Scientist: The target is a DUF4440 domain-containing protein from Actinomycetes.

Target sequence: MPDSEREAELLDAERTLQAAQRAGDVAALDQLLVDQLIAIGPQGGKHTKREDLAAHRDRTSVIEELVEEELDLLVVGSTGVTFFLGRVAGVFDGGPFAARLRYTRTWIHDDAHGWRVLAAHISPV

Starting binder: MKFKDLSIEEQIDILSDEIKETLGDDAENFEIDPIFDDDGKVKNFFVLVPAESMKETMKNSKKVKKIVKKQFKKQ

Modelled complex:
């Protein structure tokens, strides 16, 4: 498949992930994350997929506002990377937060599932 | 006159004053930006306060959220 077609699909997957996070849609998130996911939060904490989904389910992580300022994509074969910069407000670890955050997400593609997140790193700016 | 009926500039001035009073020296370089609904009306504000850690960011965010919420509920 051409990289340009997979890049368009990755953009759609990134936007679908953002919408699922804003909605707290655990079923949609479950479909967009591989079971082996490792995510690094803005305080340096390491989280599994199970822990990430639980945070959304229990509403200890809630995104109330998200304003995308930049988004860049790279696709090489079945590997994709998205680079998000934006302002995010809501609840983290049970408390309110508002910050400018940078997310780097590594995605993998297969024909059965499309694009899914393998790894993520969130840092404050 | 209700907070939501003020101009954006007036809303920002009110929020800026209360944030400075509440946070003191920690709030000297904060950013305040409106968040608009689909009709182009202000529904909320992003307030970003410079901080040296995410712990401080979350502490300030808690105080700022109360300030903004209070203004939108004011009679």
């Amino acid at each position: 498949m051409p990289d340009s077609e997979r890049e368009a699909e990755l953009l759609d997957a990134e936007r679908t992930l953002q919408a699922a996070q804003r909605a707290g849609d655990v079923a949609a998130l479950d479909q967009l994350l591989v079971d082996q996911l490792i995510a690094i939060g803005p305080q340096g904490g390491k989280h599994t997929k199970r822990e990430d989904l639980a945070a959304h389910r229990d509403r200890t992580s809630v995104i109330e506002e998200l304003v995308e300022e930049e988004l860049d994509l790279l696709v090489v074969g079945s590997t994709g990377v998205t680079f998000f910069l934006g302002r995010v407000a809501g609840v983290f670890d049970g408390g309110p937060f508002a910050a400018r955050l940078r997310y780097t997400r590594t995605w993998i593609h297969d024909d059965a599932h499309g694009w899914r997140v393998l790894a993520a790193h969130i840092s404050p700016v | 006159m209700k907070f939501k009926d003020l101009s954006i500039e007036e809303q920002i001035d009110i929020l800026s004053d209360e944030i400075k009073e509440t946070l003191g020296d920690d709030a000297e370089n904060f950013e305040i930006d409106p968040i608009f609904d689909d009709d182009g009306k202000v529904k909320n504000f992003f307030v970003l306060v410079p901080a040296e850690s995410m712990k401080e960011t979350m502490k300030n965010s808690k105080k700022v959220k109360k300030i903004v919420k209070k203004q939108f509920k004011k009679q």

Colleague: All the structures and outcomes here are predictions from a model, with no experimental test behind them.

Scientist: What happens when the first step swaps binder Glu31 to Trp and Ile35 to His?

Colleague: Glu31 forms a salt bridge with target Arg100, and Ile35 rests against target Glu65. The variant is predicted to bind far more weakly. It has no reliable placement, perhaps partly because tryptophan cannot replace the lost charge.

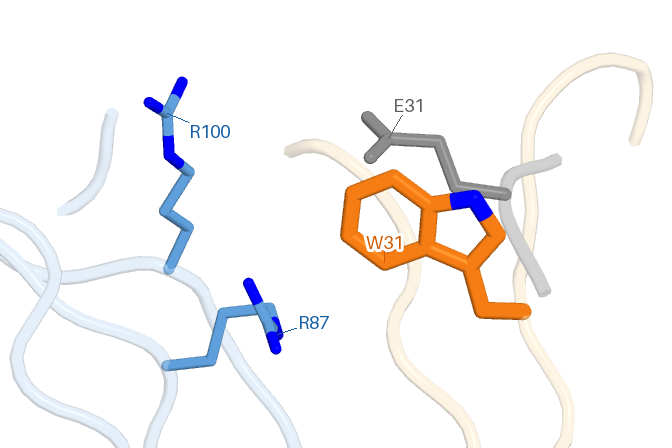
Binder Glu31 to Trp near target Arg87 and Arg100, with the old side chain gray, the new one orange and target residues blue. Here and below, any dashes link polar atoms that lie close in one sampled model; the description keeps to bonds found in a majority of the models.

Scientist: Back on the starting binder, what about Lys43 to Arg?

Colleague: Lys43, on the second strand, pairs with target Glu65. Computed binding goes up, making this the best design so far. Arginine keeps the salt bridge, and its broader charged group may engage the carboxylate better.

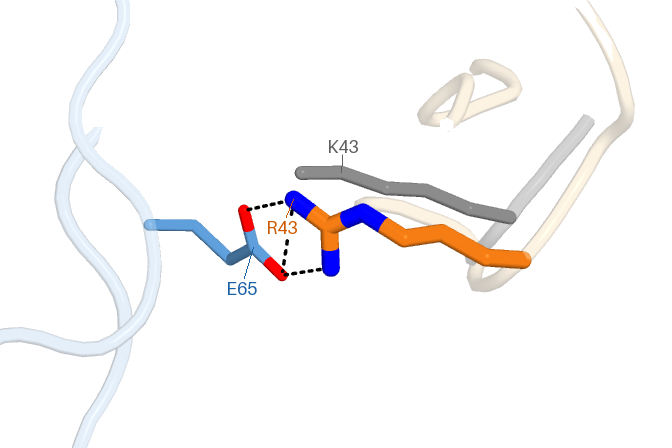
Binder Lys43 to Arg beside target Glu65.

Scientist: With Arg43 in place, suppose binder Ile35 goes to Asn and Ser61 to Trp.

Colleague: Ile35 touches target Glu65, while Ser61, on the second helix, lies against target Phe97 and hydrogen-bonds to the backbone of target Ala98. The modelled interface deteriorates sharply. No dependable arrangement emerges; tryptophan may be too bulky for serine's spot.

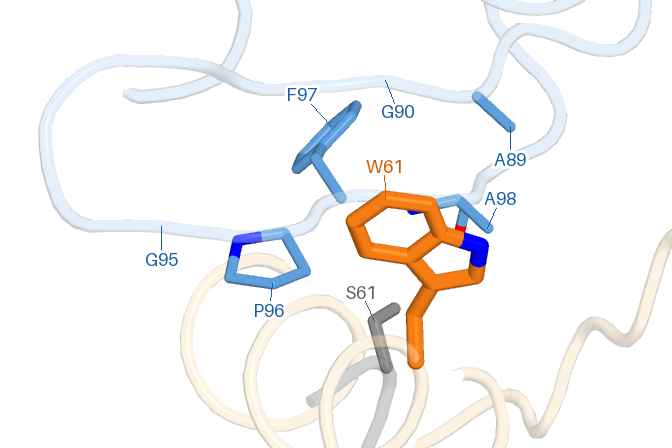
Binder Ser61 to Trp, overlaid on the earlier pose near target Phe97 and Ala98.

Scientist: And binder Glu31 to Asp alone?

Colleague: Glu31 reaches from the first strand to target Arg100. This swap is predicted to impair binding. Asp31 makes no lasting contact, and binder Phe46 loses target Val67. Since the charge is unchanged, glutamate's extra reach probably matters.

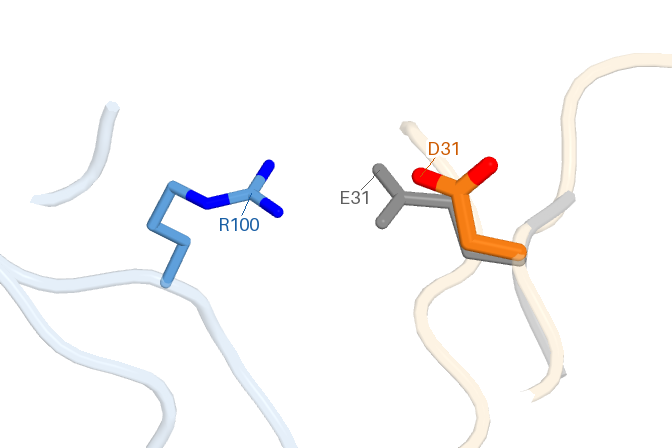
Binder Glu31 to Asp beside target Arg100.

Scientist: How do binder Asn44 to Ile and Phe46 to Leu fare?

Colleague: Asn44 grazes target Glu65, while Phe46 covers target Glu65, Val67, Arg87, Val88 and Ala89. The pair ranks worse. Ile44 settles against target Glu65, but binder Ile35 loses that contact, and Leu46 only brushes the target. Leucine may be too small to replace the flat ring.

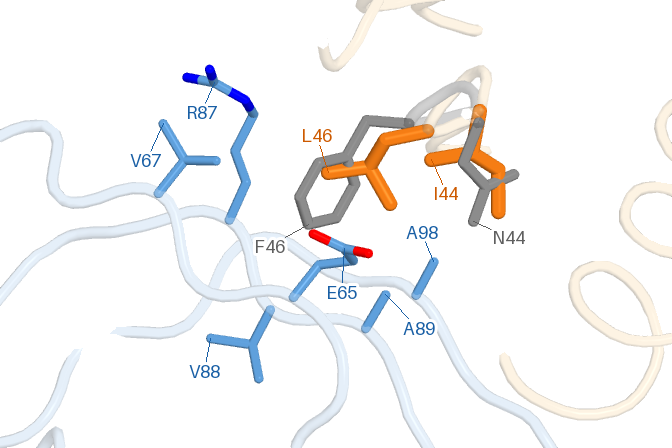
Binder Phe46 to Leu and Asn44 to Ile near target Glu65, Arg87 and Ala89.

Scientist: What about binder Arg43 to Tyr with Leu48 to Phe?

Colleague: Arg43 pairs with target Glu65, and Leu48 nestles among target Arg87, Ala98, Ala99 and Arg100. Computed binding goes down steeply. The binder's position becomes uncertain, possibly through both a lost salt bridge and crowding by the phenyl ring.

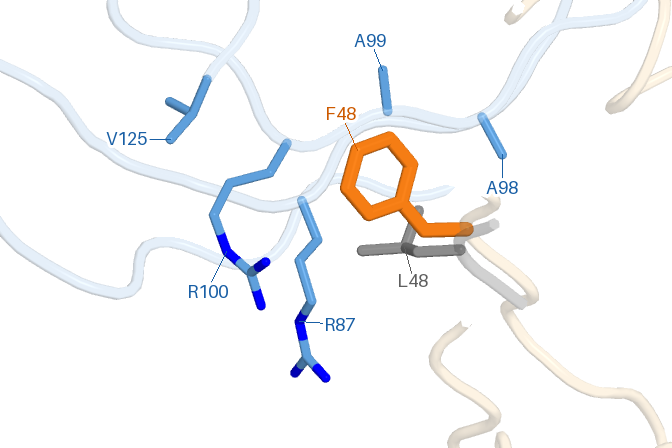
Binder Leu48 to Phe among target Arg87, Ala98, Ala99 and Arg100.

Scientist: Suppose binder Leu48 goes to Asp and Ser61 to Leu.

Colleague: Both touch the target strand around Ala98, where Ser61 bonds to the backbone. The variant ranks far worse and cannot be placed reliably. Aspartate may be costly to bury, and leucine lacks serine's hydroxyl.

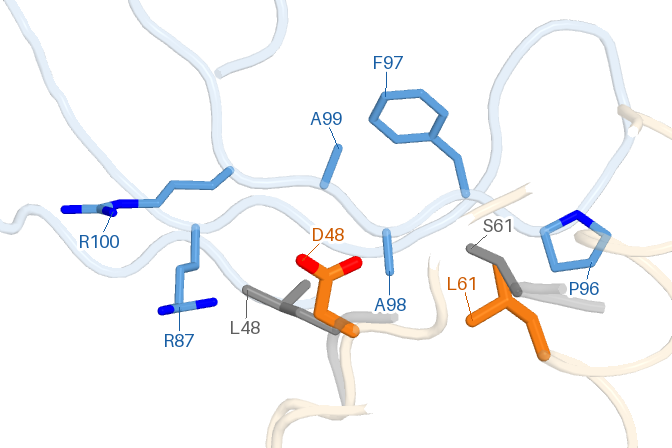
Binder Ser61 to Leu and Leu48 to Asp near target Phe97, Ala98 and Arg100.

Scientist: What comes of binder Glu31 to Thr and Thr57 to Tyr?

Colleague: Glu31 pairs with target Arg100; Thr57 just skims target Ala98 and Ala99. These swaps are predicted to impair binding severely. With no trustworthy complex, I can only suspect the missing charge and too little room for tyrosine.

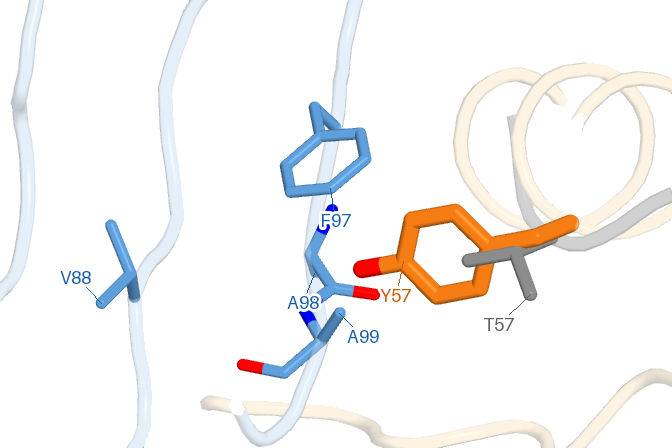
Binder Thr57 to Tyr, overlaid on the earlier pose near target Phe97, Ala98 and Ala99.

Scientist: And binder Lys20 to Glu with Met54 to Trp?

Colleague: Lys20, on the first helix, has no stable target contact. Met54, on the second, touches target Pro42, Gln43, Phe97 and Pro124. This design is predicted to bind more tightly, so both swaps carry forward. Trp54 keeps those partners and adds target Phe92, Ala99 and Leu101, although binder Met58 loses target Phe97. Glu20 stays off the interface. The large ring probably fills a hydrophobic patch, though neither swap is tried alone.

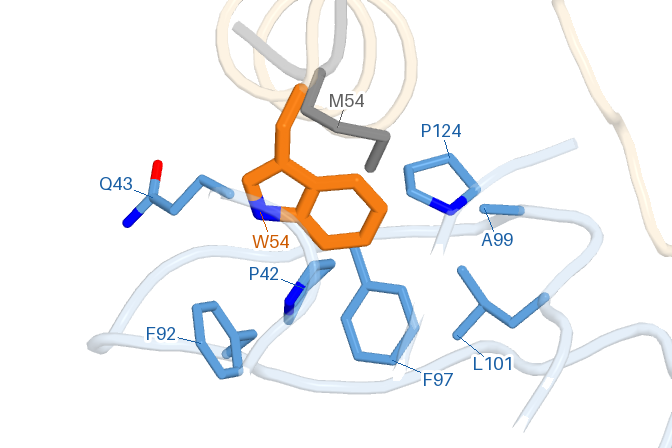
Binder Met54 to Trp among target Pro42, Phe92, Phe97, Leu101 and Pro124.

Scientist: From there, what do binder Glu31 to Gln and Lys65 to Glu do?

Colleague: The old residues form salt bridges with target Arg100 and Glu64, respectively. The modelled interface deteriorates greatly, leaving no clear placement. One swap removes a charge and the other reverses one, likely spoiling both pairings.

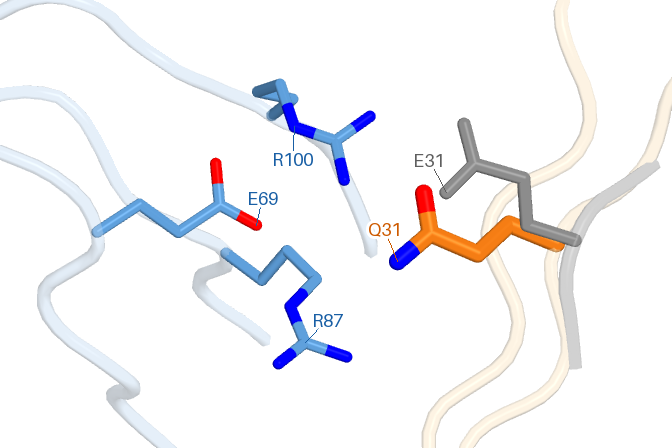
Binder Glu31 to Gln, overlaid on the earlier pose near target Arg87 and Arg100.

Scientist: How about binder Ile35 to Glu and Ser61 to Ala?

Colleague: Ile35 leans on target Glu65, and Ser61 meets target Phe97 and Ala98. Computed binding goes far down. The geometry is unresolved, but the new glutamate could repel target Glu65, and alanine's side chain cannot hydrogen-bond.

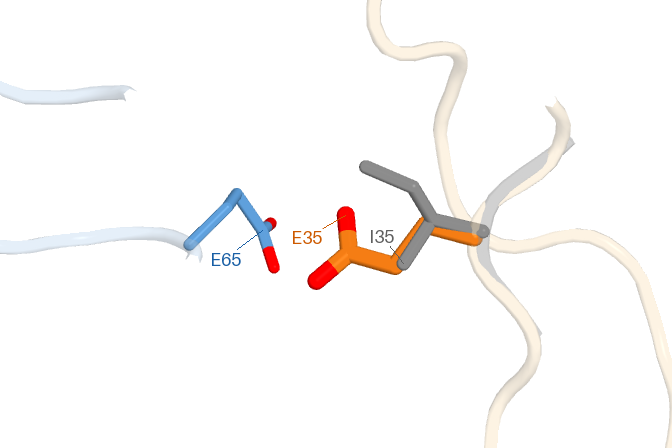
Binder Ile35 to Glu, overlaid on the earlier pose beside target Glu65.

Scientist: What if binder Asn44 goes to Ala and Trp54 to Asp?

Colleague: Asn44 lightly touches target Glu65, while Trp54 spans the patch around target Phe97. This step ranks much worse, with no convincing bound arrangement. A small charged residue probably suits that nonpolar surface poorly.

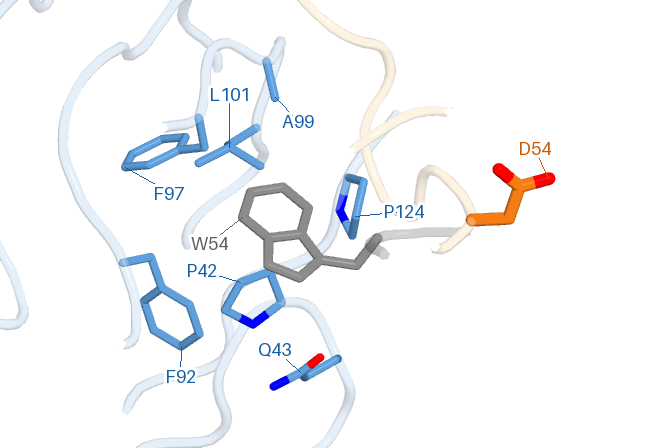
Binder Trp54 to Asp, overlaid on the earlier pose near target Phe92, Phe97 and Leu101.

Scientist: And binder Trp54 to Met with Met58 to Asn?

Colleague: Trp54 covers that same patch, and Met58 lies against target Phe92 and Gly95. The variant is predicted to bind much more weakly. Its placement is unreliable; shrinking both neighbours may remove too much nonpolar surface.

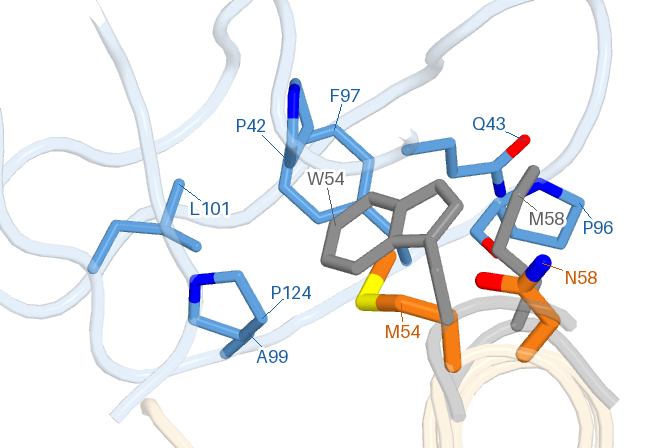
Binder Trp54 to Met and Met58 to Asn near target Pro42, Pro96 and Phe97.

Scientist: What follows from binder Glu31 to Asn and Lys62 to Tyr?

Colleague: Glu31 bridges to target Arg100, and Lys62 rests on target Pro96. Computed binding goes down sharply. Tyr62 still touches that proline, but Asn31 has no steady partner. Binder Asn44 gains a hydrogen bond to target Glu65, binder Phe46 trades target Val67 for Ala98, and binder Leu48 loses that alanine. The missing salt bridge is a plausible cause.

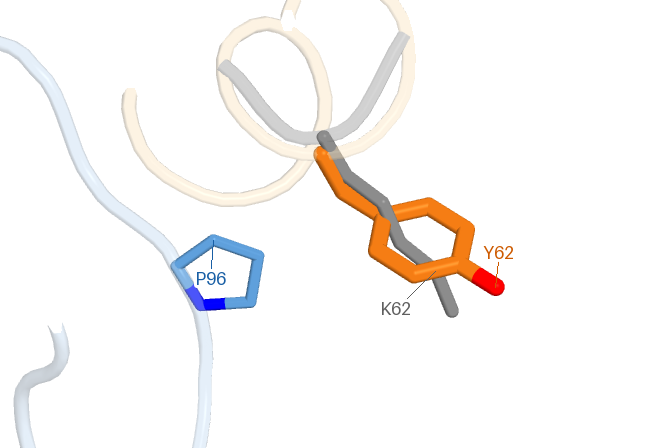
Binder Lys62 to Tyr beside target Pro96.

Scientist: What about binder Met58 to Gln and Asn60 to Phe?

Colleague: Met58 contacts target Phe92 and Gly95, while Asn60 has no lasting partner there. The modelled interface improves, and this becomes the best design so far. Gln58 hydrogen-bonds to the backbone of target Phe92 and Gly95 and sits against Gly95 and Pro96; Phe60 makes no steady target contact. Binder Asn44, Phe46 and Leu48 change contacts just as in the previous step. The backbone bonds therefore seem the likelier explanation, though a contribution from Phe60 remains possible.

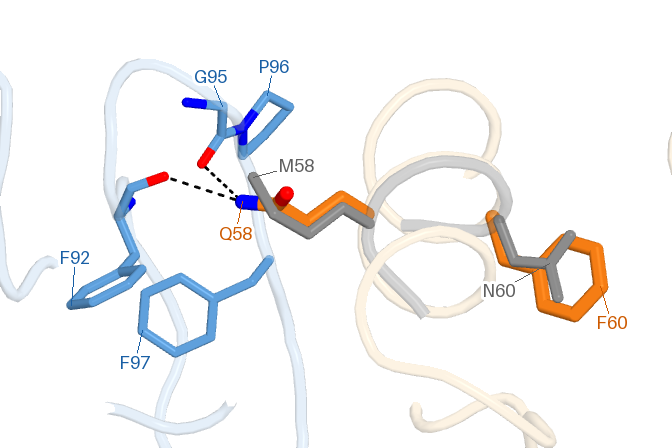
Binder Met58 to Gln and Asn60 to Phe, with target Phe92, Gly95 and Pro96.

Scientist: On that design, how do binder Glu31 to Asp and Val47 to Glu fare?

Colleague: Glu31 holds target Arg100, and Val47 only grazes target Ala98. Together the swaps are predicted to impair binding greatly. No reliable complex results. Aspartate probably falls short again, and a charge at position 47 may disturb the binder's own packing.

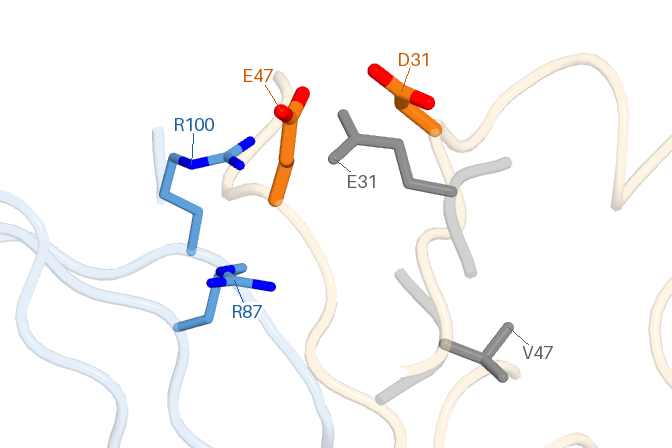
Binder Val47 to Glu and Glu31 to Asp, overlaid on the earlier pose with target Arg87 and Arg100.

Scientist: And binder Arg43 to Gln with Gln58 to Asn?

Colleague: Arg43 pairs with target Glu65, though near the like-charged target Arg22, and Gln58 bonds to the backbone of target Phe92 and Gly95. The variant ranks far worse. Gln43 loses steady contact, and binder Asn44 loses its hydrogen bond. Asn58 touches target Gly95 but bonds instead to the backbone of target Pro96. Binder Thr57 and Ser61 gain contacts with target Phe97 and Pro96, respectively, apparently too little to offset the lost bonds.

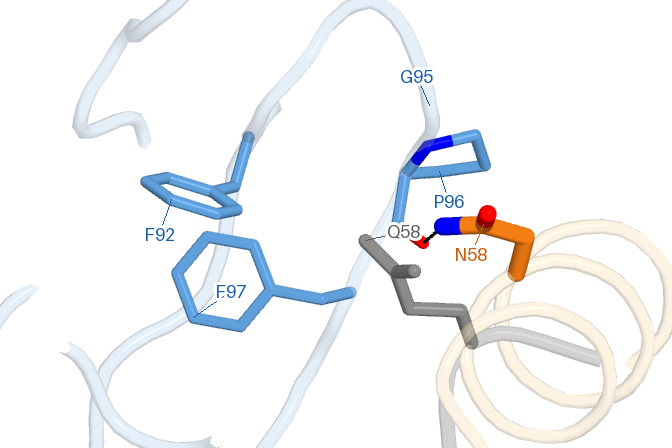
Binder Gln58 to Asn near target Phe92, Gly95 and Pro96.

Scientist: Which design is best overall?

Colleague: The one carrying Lys20 to Glu, Lys43 to Arg, Met54 to Trp, Met58 to Gln and Asn60 to Phe. It is predicted to bind far more tightly than the start, with a confidently modelled interface.

Its sequence: MKFKDLSIEEQIDILSDEIEETLGDDAENFEIDPIFDDDGKVRNFFVLVPAESWKETQKFSKKVKKIVKKQFKKQ

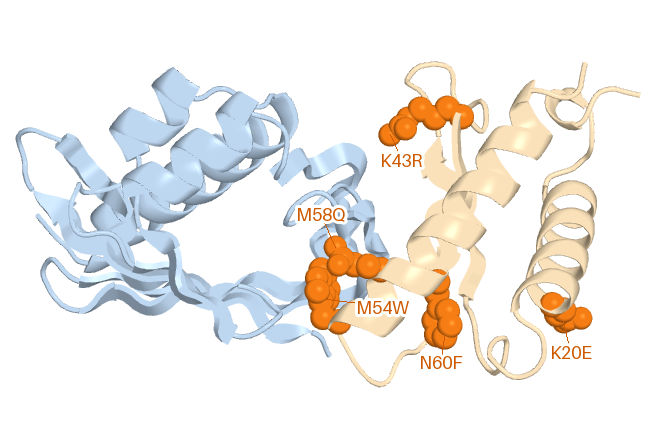
The final complex, with the target pale blue, the binder pale orange and side chains that differ from the start as orange spheres.

Scientist: So what does this target want from a binder?

Colleague: The predictions favor complementary charges with enough reach: binder Glu31, Asp33, Arg43 and Lys65 face target Arg100, Arg87, Glu65 and Glu64, respectively. Single swaps support glutamate over aspartate at 31 and arginine over lysine at 43. Other preferences are inferred from contacts and paired swaps.

They also favor nonpolar Ile35, Phe46 and Leu48 on the binder's strands. Its second helix does best with a large aromatic at 54 for the patch around target Phe97, a glutamine at 58 to reach the target backbone, and a small hydrogen-bonding serine at 61. They argue against removing or reversing the paired charges, shrinking binder Phe46, placing acids at binder positions 35, 47, 48 or 54, and adding bulk at 57 or 61.